# Tuning a helical minibinder for a snail fatty-acid binding protein

A surface that mixes greasy and charged side chains poses a chemical problem: a binder must cover the nonpolar groups without stranding charges away from water. The site here, on a cytosolic fatty-acid binding domain protein from Pomacea canaliculata, was such a surface.

Target sequence: MESLLGKWQVINSESEGLDEYFRKNDTPAEDRYALTSTQWTQSFLKDGDQWVSETAYGEIKDTLKFKLGQEVTHTTLRGKSLVGTFNIKDNKLVGSGTEDGIPFSSCDYVADGKLRAAFTLNGATAKFLLRKV

Starting minibinder, 78 residues: SMRELRELLSQRRAALAKAQALGLSQTLIDAIEEFLARVQREGRKANLRRTRTGIRLIQYGVAQEAEAKRRAATGEPN

Predicted structure:
């Protein structure tokens, strides 16, 4: 799982499922623009048994800290309450829980030197491909 | 408060004006206009924290596109 560590930048042309994801989740216009049209980053680091996951739109950051197998409560950048548990399965970082009571799941892993990220909320999945920076 | 909301709306109008003056993407301009319309429609019910975050994301988008446009005009690689 050391392969996840570092900073990754979205390849916007490779994102998938966003139209359906935005429609099902009523994603606001500014968030849709940020996700599809800016060079946002995802980073992972590890300090002992604590993981730090950070999504950044320049200086605008959403930082989540967790320990594997232990439930975490996190307030997202948009003020939503995420409650979830993250684990390693088959060399992938997988998460599950709720965001404002709506079921979510996530899956992050490296293949062919790129980060593949998926986030499912309300039954719709957004998929991203990111290059290491 | 309505005063705080009016101040936030002013910041958004400034971002729209800057995007138009710099000739930034129609995708960005459309997003700013839709954001403005939503907050105006919500009025007193608008969530100020969500509105503040929205402004910051828009400002980031303006800055990023302006830099990309500047680099393209000078021939500099990113």
């Amino acid at each position: 799982m050391e392969s996840l560590l570092g900073k990754w930048q979205v390849i916007n042309s490779e994102s998938e499922g966003l139209d359906e994801y935005f429609r099902k989740n009523d994603t606001p216009a500014e968030d849709r623009y940020a996700l599809t049209s800016t060079q946002w980053t995802q980073s992972f680091l590890k300090d002992g048994d604590q993981w730090v996951s950070e999504t950044a739109y320049g200086e605008i950051k959403d930082t989540l800290k967790f320990k594997l197998g232990q439930e975490v409560t996190h307030t997202t950048l948009r003020g939503k309450s995420l409650v979830g548990t993250f684990n390693i399965k088959d060399n992938k970082l997988v998460g599950s829980g709720t965001e404002d009571g709506i079921p979510f799941s996530s899956c992050d892993y490296v293949a062919d030197g790129k980060l593949r990220a998926a986030f499912t909320l309300n039954g719709a999945t957004a998929k991203f491909l990111l290059r290491k920076v | 408060s309505m005063r705080e909301l009016r101040e936030l709306l002013s910041q958004r109008r400034a971002a729209l004006a800057k995007a138009q003056a710099l000739g930034l993407s129609q995708t960005l301009i459309d997003a700013i206009e839709e954001f403005l319309a939503r907050v105006q429609r919500e009025g007193r019910k608008a969530n100020l924290r969500r509105t503040r975050t929205g402004i910051r994301l828009i400002q980031y988008g303006v800055a990023q596109e302006a830099e990309a446009k500047r680099r393209a005009a000078t021939g500099e690689p990113n």

All structures were modeled, and every verdict on binding was a prediction drawn from the modeled interface, not a measurement.

Binder helices 2 and 3 faced a target helix carrying E30, R32 and Y33, along with neighboring strands and loops bearing target Y57, I60, L77 and R78. Each design was made from the template, meaning the best sequence so far. Residues below belong to the binder unless labeled as the target's.

## Design 1

Relative to the template, G54Y, I58K and E65M seemed to strongly disfavor complex formation in the prediction. On helix 3, G54 had grazed target E30 and R78, I58 had rested against target E30, and E65 had hydrogen-bonded to target Y33. The variant could not be placed reliably. Tyrosine may have crowded the space left by glycine, and methionine could hardly replace the hydrogen bond.

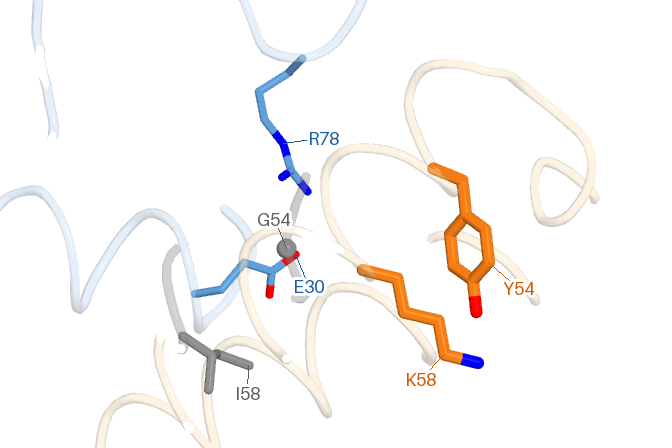
G54Y and I58K overlaid on the template's pose near target E30 and R78, with old side chains gray, new ones orange and target residues blue. Dashes in these pictures mark polar contacts in a single prediction; some don't hold up in repeat predictions, and the text doesn't count them.

## Design 2

The model said that L28Q, F35P and R50L greatly weakened the interface. Q28 gave up leucine's contact with target Y33, although P35 still touched target E30 and L50 kept its backbone hydrogen bond to target R78. Losses elsewhere included the E34 salt bridge to target R32 and the T27 contact with target Y33, suggesting that proline had distorted helix 2.

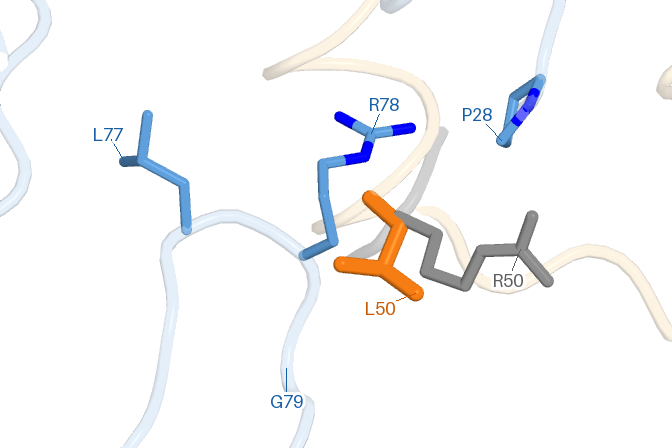
R50L beside target P28, L77, R78 and G79.

## Design 3

The R38H, R56V and L57V variant was compared with the template, and its predicted binding was far worse. R38 had formed a salt bridge with target E30, R56 had touched target I60, and L57 had nestled among target A34, Y57 and I60. No dependable pose emerged, but all three replacements were shorter and may have failed to reach those partners.

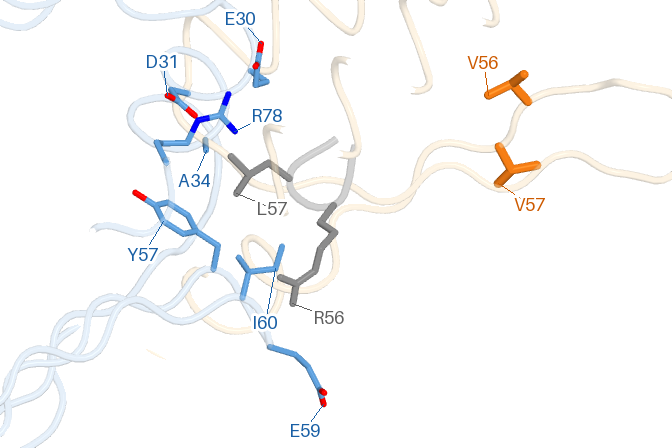
L57V and R56V overlaid on the template's pose near target A34, Y57 and I60.

## Design 4

After T53Y, G61D and Q64R, the modeled interface was plausibly much less stable. T53 had lain against target L77 and R78, G61 had skimmed target Y33, and Q64 had hydrogen-bonded to the backbone of target S37 and Q39. The new arrangement was uncertain. Added bulk along helix 3, or a carboxylate beside the target's aromatic ring, could have been responsible.

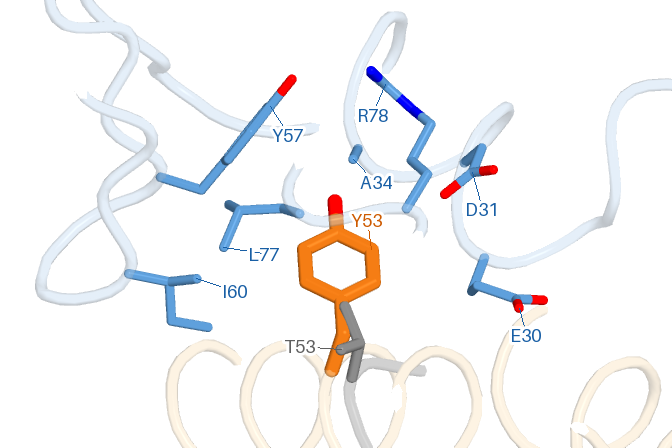
T53Y with target residues including I60, L77 and R78.

## Design 5

L28A, R50V and E65P were expected to lower affinity sharply. L28 and E65 had both engaged target Y33, while the R50 backbone had bonded to target R78. The model found no convincing placement. Alanine offered less nonpolar surface, and proline, lacking a backbone amide hydrogen, probably disturbed helix 3.

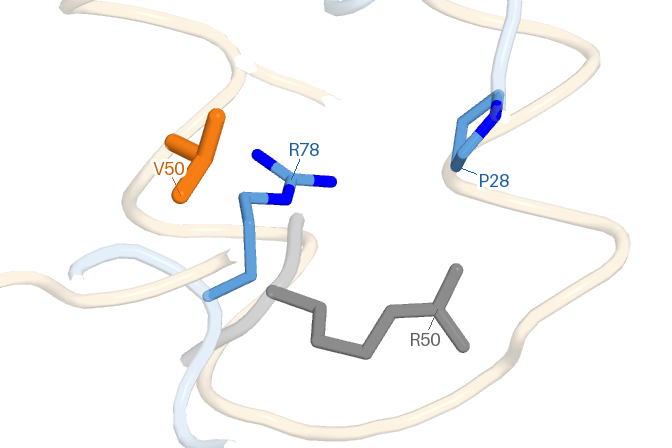
R50V overlaid on the template's pose near target P28 and R78.

## Design 6

Relative to the template, T51V, T53I and Q64E seemed to favor complex formation in the model. Position 51 made no lasting target contact before or after. I53 leaned on target L77, a natural partner for a nonpolar side chain, but no longer on target R78. E64 stayed against target T38 and Q39, keeping the hydrogen bond to the latter's backbone while losing that to target S37.

The R50 backbone bond to target R78 disappeared, but so did a close approach between R38 and that same positive residue. Better hydrophobic matching and less repulsion may both have helped. All three mutations entered the template.

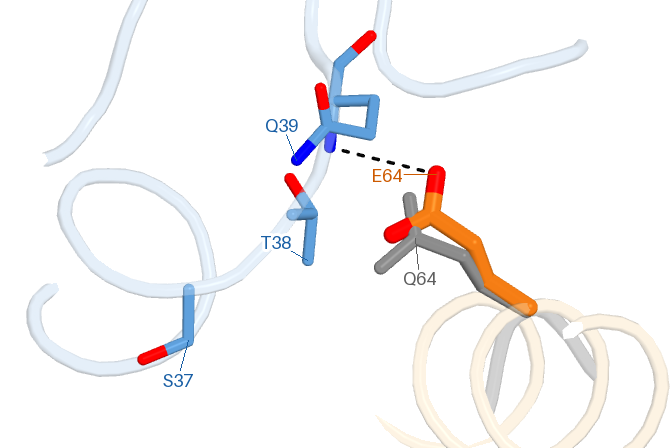
Q64E beside target S37, T38 and Q39.

## Design 7

According to the model, L28M, R38Y and Y60F weakened the interface. M28 still met target Y33, and F60 preserved the ring's contacts with target T38, Y57 and G58. Y38, however, lost the salt bridge to target E30. That was the likeliest cost, and new contacts from R49 and R50 apparently did not repay it.

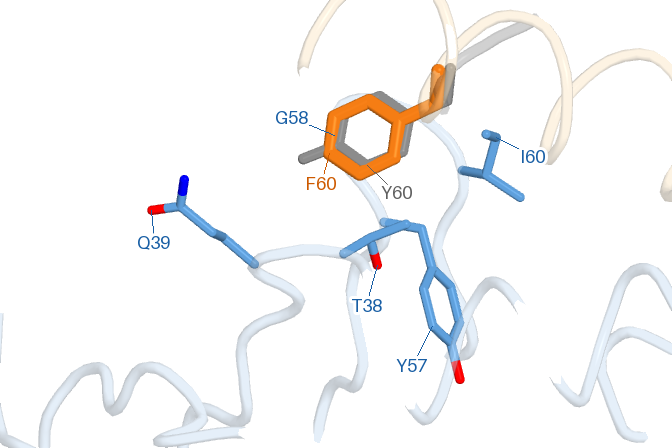
Y60F among target T38, Q39, Y57, G58 and I60.

## Design 8

The T27Y, F35K and R49W variant was judged worse than the template in predicted binding. Y27 remained on target Y33. W49 kept arginine's contact with target G79 and also reached target T75 and the backbone of target L77. K35 formed a salt bridge with target E30, but R38 lost its own, and A31 left target Y33. The lysine may simply have displaced an existing ion pair while sacrificing an aromatic ring.

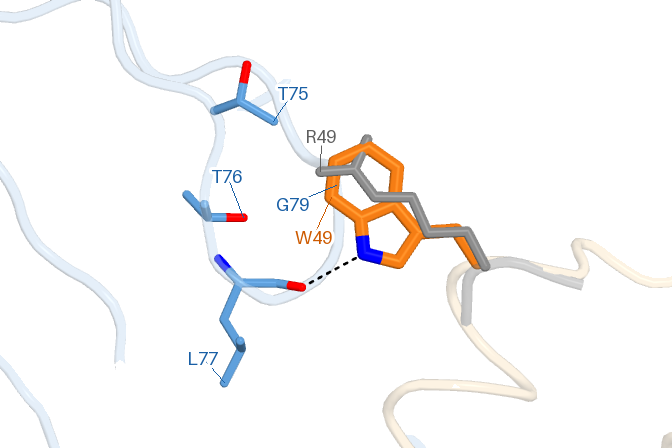
R49W beside target T75, T76, L77 and G79.

## Design 9

With F35M, R50K and L57D, the predicted interface was plausibly far less stable. F35 had covered target E30, and R50 had hydrogen-bonded to the backbone of target R78. The variant had no trustworthy pose. L57D was the chief suspect, since burying aspartate among target A34, Y57 and I60 would strip water from a charge without supplying a partner.

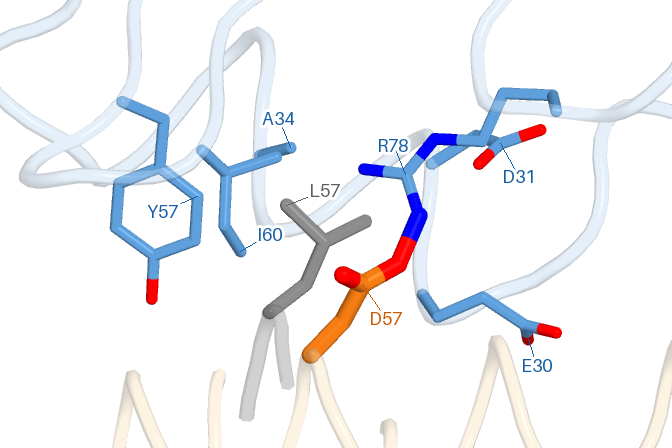
L57D with target residues including D31, A34, Y57 and I60.

## Design 10

L28Y, R50N and E64A were expected to reduce affinity greatly. The original residues had held separate parts of the site, at target Y33, R78 and Q39 respectively. Alanine could not make the side-chain hydrogen bond of E64, but the binder's position was too uncertain to apportion blame.

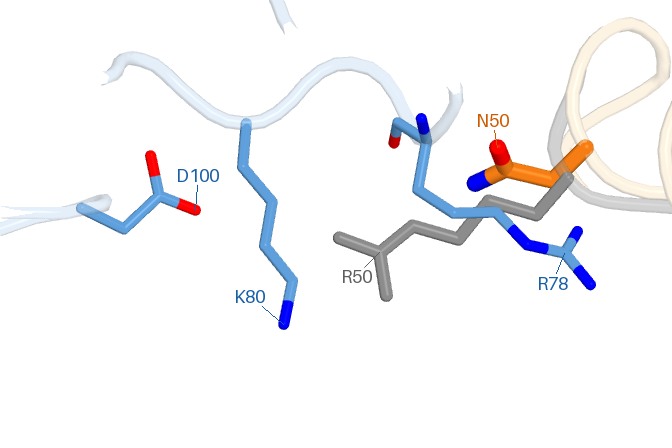
R50N with target R78, K80 and D100.

## Design 11

Against the template, A46V, I53Y and Y60A appeared to strongly disfavor the modeled complex. Loop position 46 still had no steady partner, and Y53 touched target R78 as well as L77. A60 only brushed target Y57 and I60, where tyrosine had covered target T38, Y57 and G58. Losing that ring probably hurt, as might the new contacts between nonpolar L57 and acidic target E30 and D31.

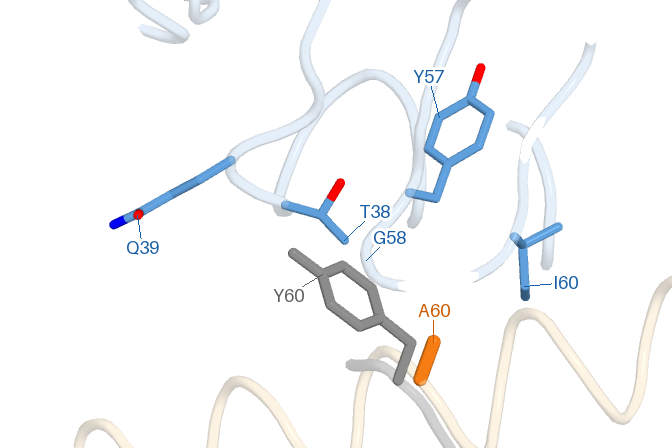
Y60A among target T38, Q39, Y57, G58 and I60.

## Design 12

The model indicated that L28I, E34R and L57M severely weakened the interface. I28 stayed on target Y33. R34 still touched target A29, but reversing its charge removed the salt bridge to target R32. M57 retained target Y57 and I60 while losing target A34. Either the broken ion pair or the altered hydrophobic fit could have explained the decline.

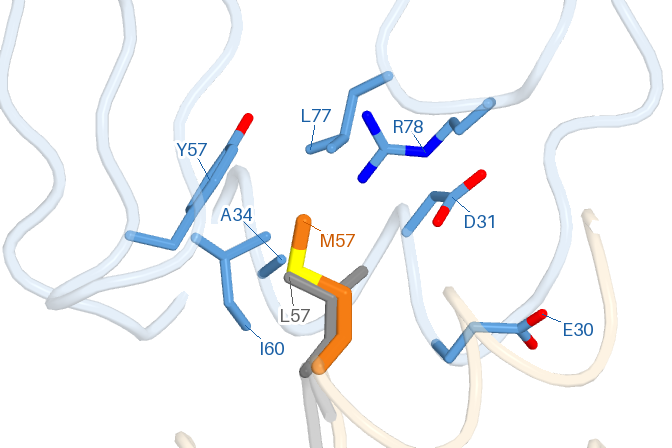
L57M with target residues including A34, Y57 and I60.

## Design 13

Set against the template, the L28V, R38Y and I58L variant was predicted to bind worse. V28 kept target Y33, and L58 reached that ring while remaining on target E30. As in design 7, Y38 found no steady partner, which reinforced the inference that the R38 salt bridge to target E30 mattered.

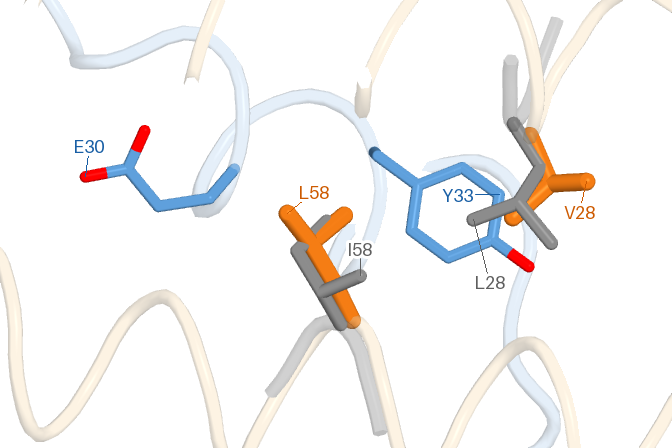
I58L and L28V beside target E30 and Y33.

## Design 14

After S10A, R12I and Q40E, the computed interface was plausibly much more stable. Positions 10 and 12 lay in helix 1 and position 40 in helix 2, and none steadily touched the target before or after. Contacts therefore did not explain the gain. One possibility was a better-organized binder fold, since alanine suits helices more than serine does. All three mutations were carried into the template.

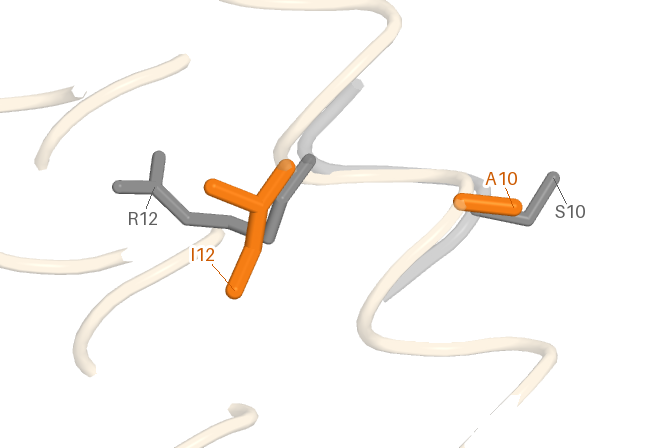
S10A and R12I, with no target residue near enough to be drawn.

## Design 15

T27I, R56Q and E64Q were expected to leave affinity about the same. I27 still met target Y33, and Q56 still met target I60. Q64 lost contact with target T38 but preserved the hydrogen bond to the backbone of target Q39. Charge at positions 56 and 64 thus seemed dispensable, although opposing effects could have canceled. The template was unchanged.

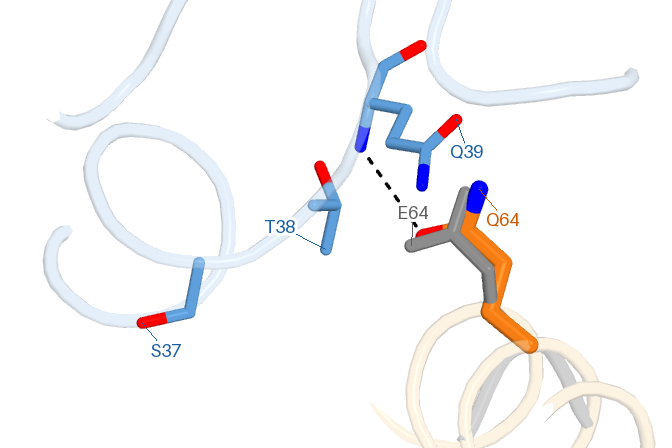
E64Q beside target S37, T38 and Q39.

## Design 16

Relative to the template, R38Y, R56Y and L57E were predicted to strongly disfavor complex formation. No reliable arrangement was found. The mutations removed the positive charge facing target E30, put a bulky ring where R56 had met target I60, and offered a carboxylate to the nonpolar patch that L57 had filled. Any of these could have contributed.

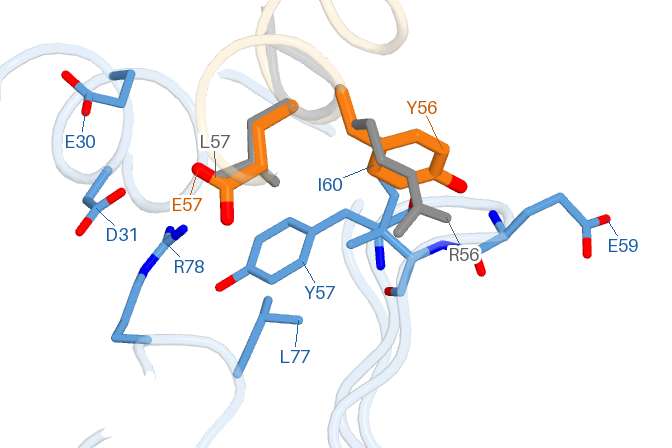
L57E and R56Y overlaid on the template's pose near target Y57, E59 and I60.

## What the predictions favored

Design 14 was the best overall, with far better predicted binding than the start. It carried S10A, R12I, Q40E, T51V, T53I and Q64E.

Final sequence: SMRELRELLAQIRAALAKAQALGLSQTLIDAIEEFLARVEREGRKANLRRVRIGIRLIQYGVAEEAEAKRRAATGEPN

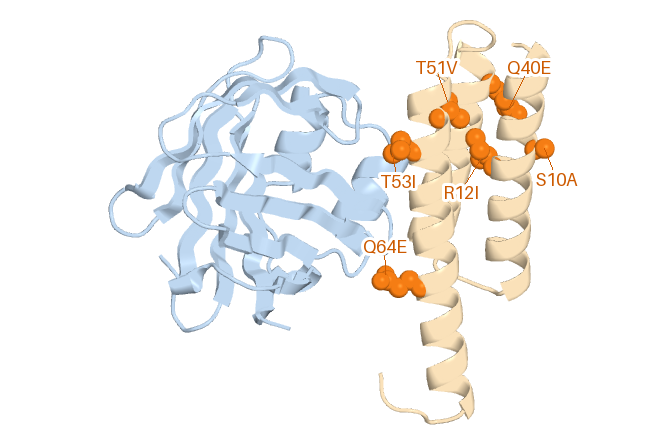
The final complex, with the target pale blue, the binder pale orange and side chains that differ from the start as orange spheres.

Because mutations always came in threes, preferences at single positions remained inferences. The predictions favored a nonpolar center on helix 3: leucine at 57 against target A34, Y57 and I60, an aromatic ring at 60, and isoleucine at 53 against target L77. T27, L28, A31 and E65 surrounded target Y33, while F35 and I58 lay against target E30.

Around that center, they favored complementary charges, with R38 facing target E30 and E34 facing target R32, and glutamate or glutamine at 64 to bond with the backbone of target Q39. They also rewarded A10, I12 and E40 together, away from the interface.

The changes to avoid were those seen in designs predicted to bind worse: proline within the contact helices, an acidic or reshaped side chain at 57, a small residue at 60, tyrosine at 53, and the loss of either salt bridge.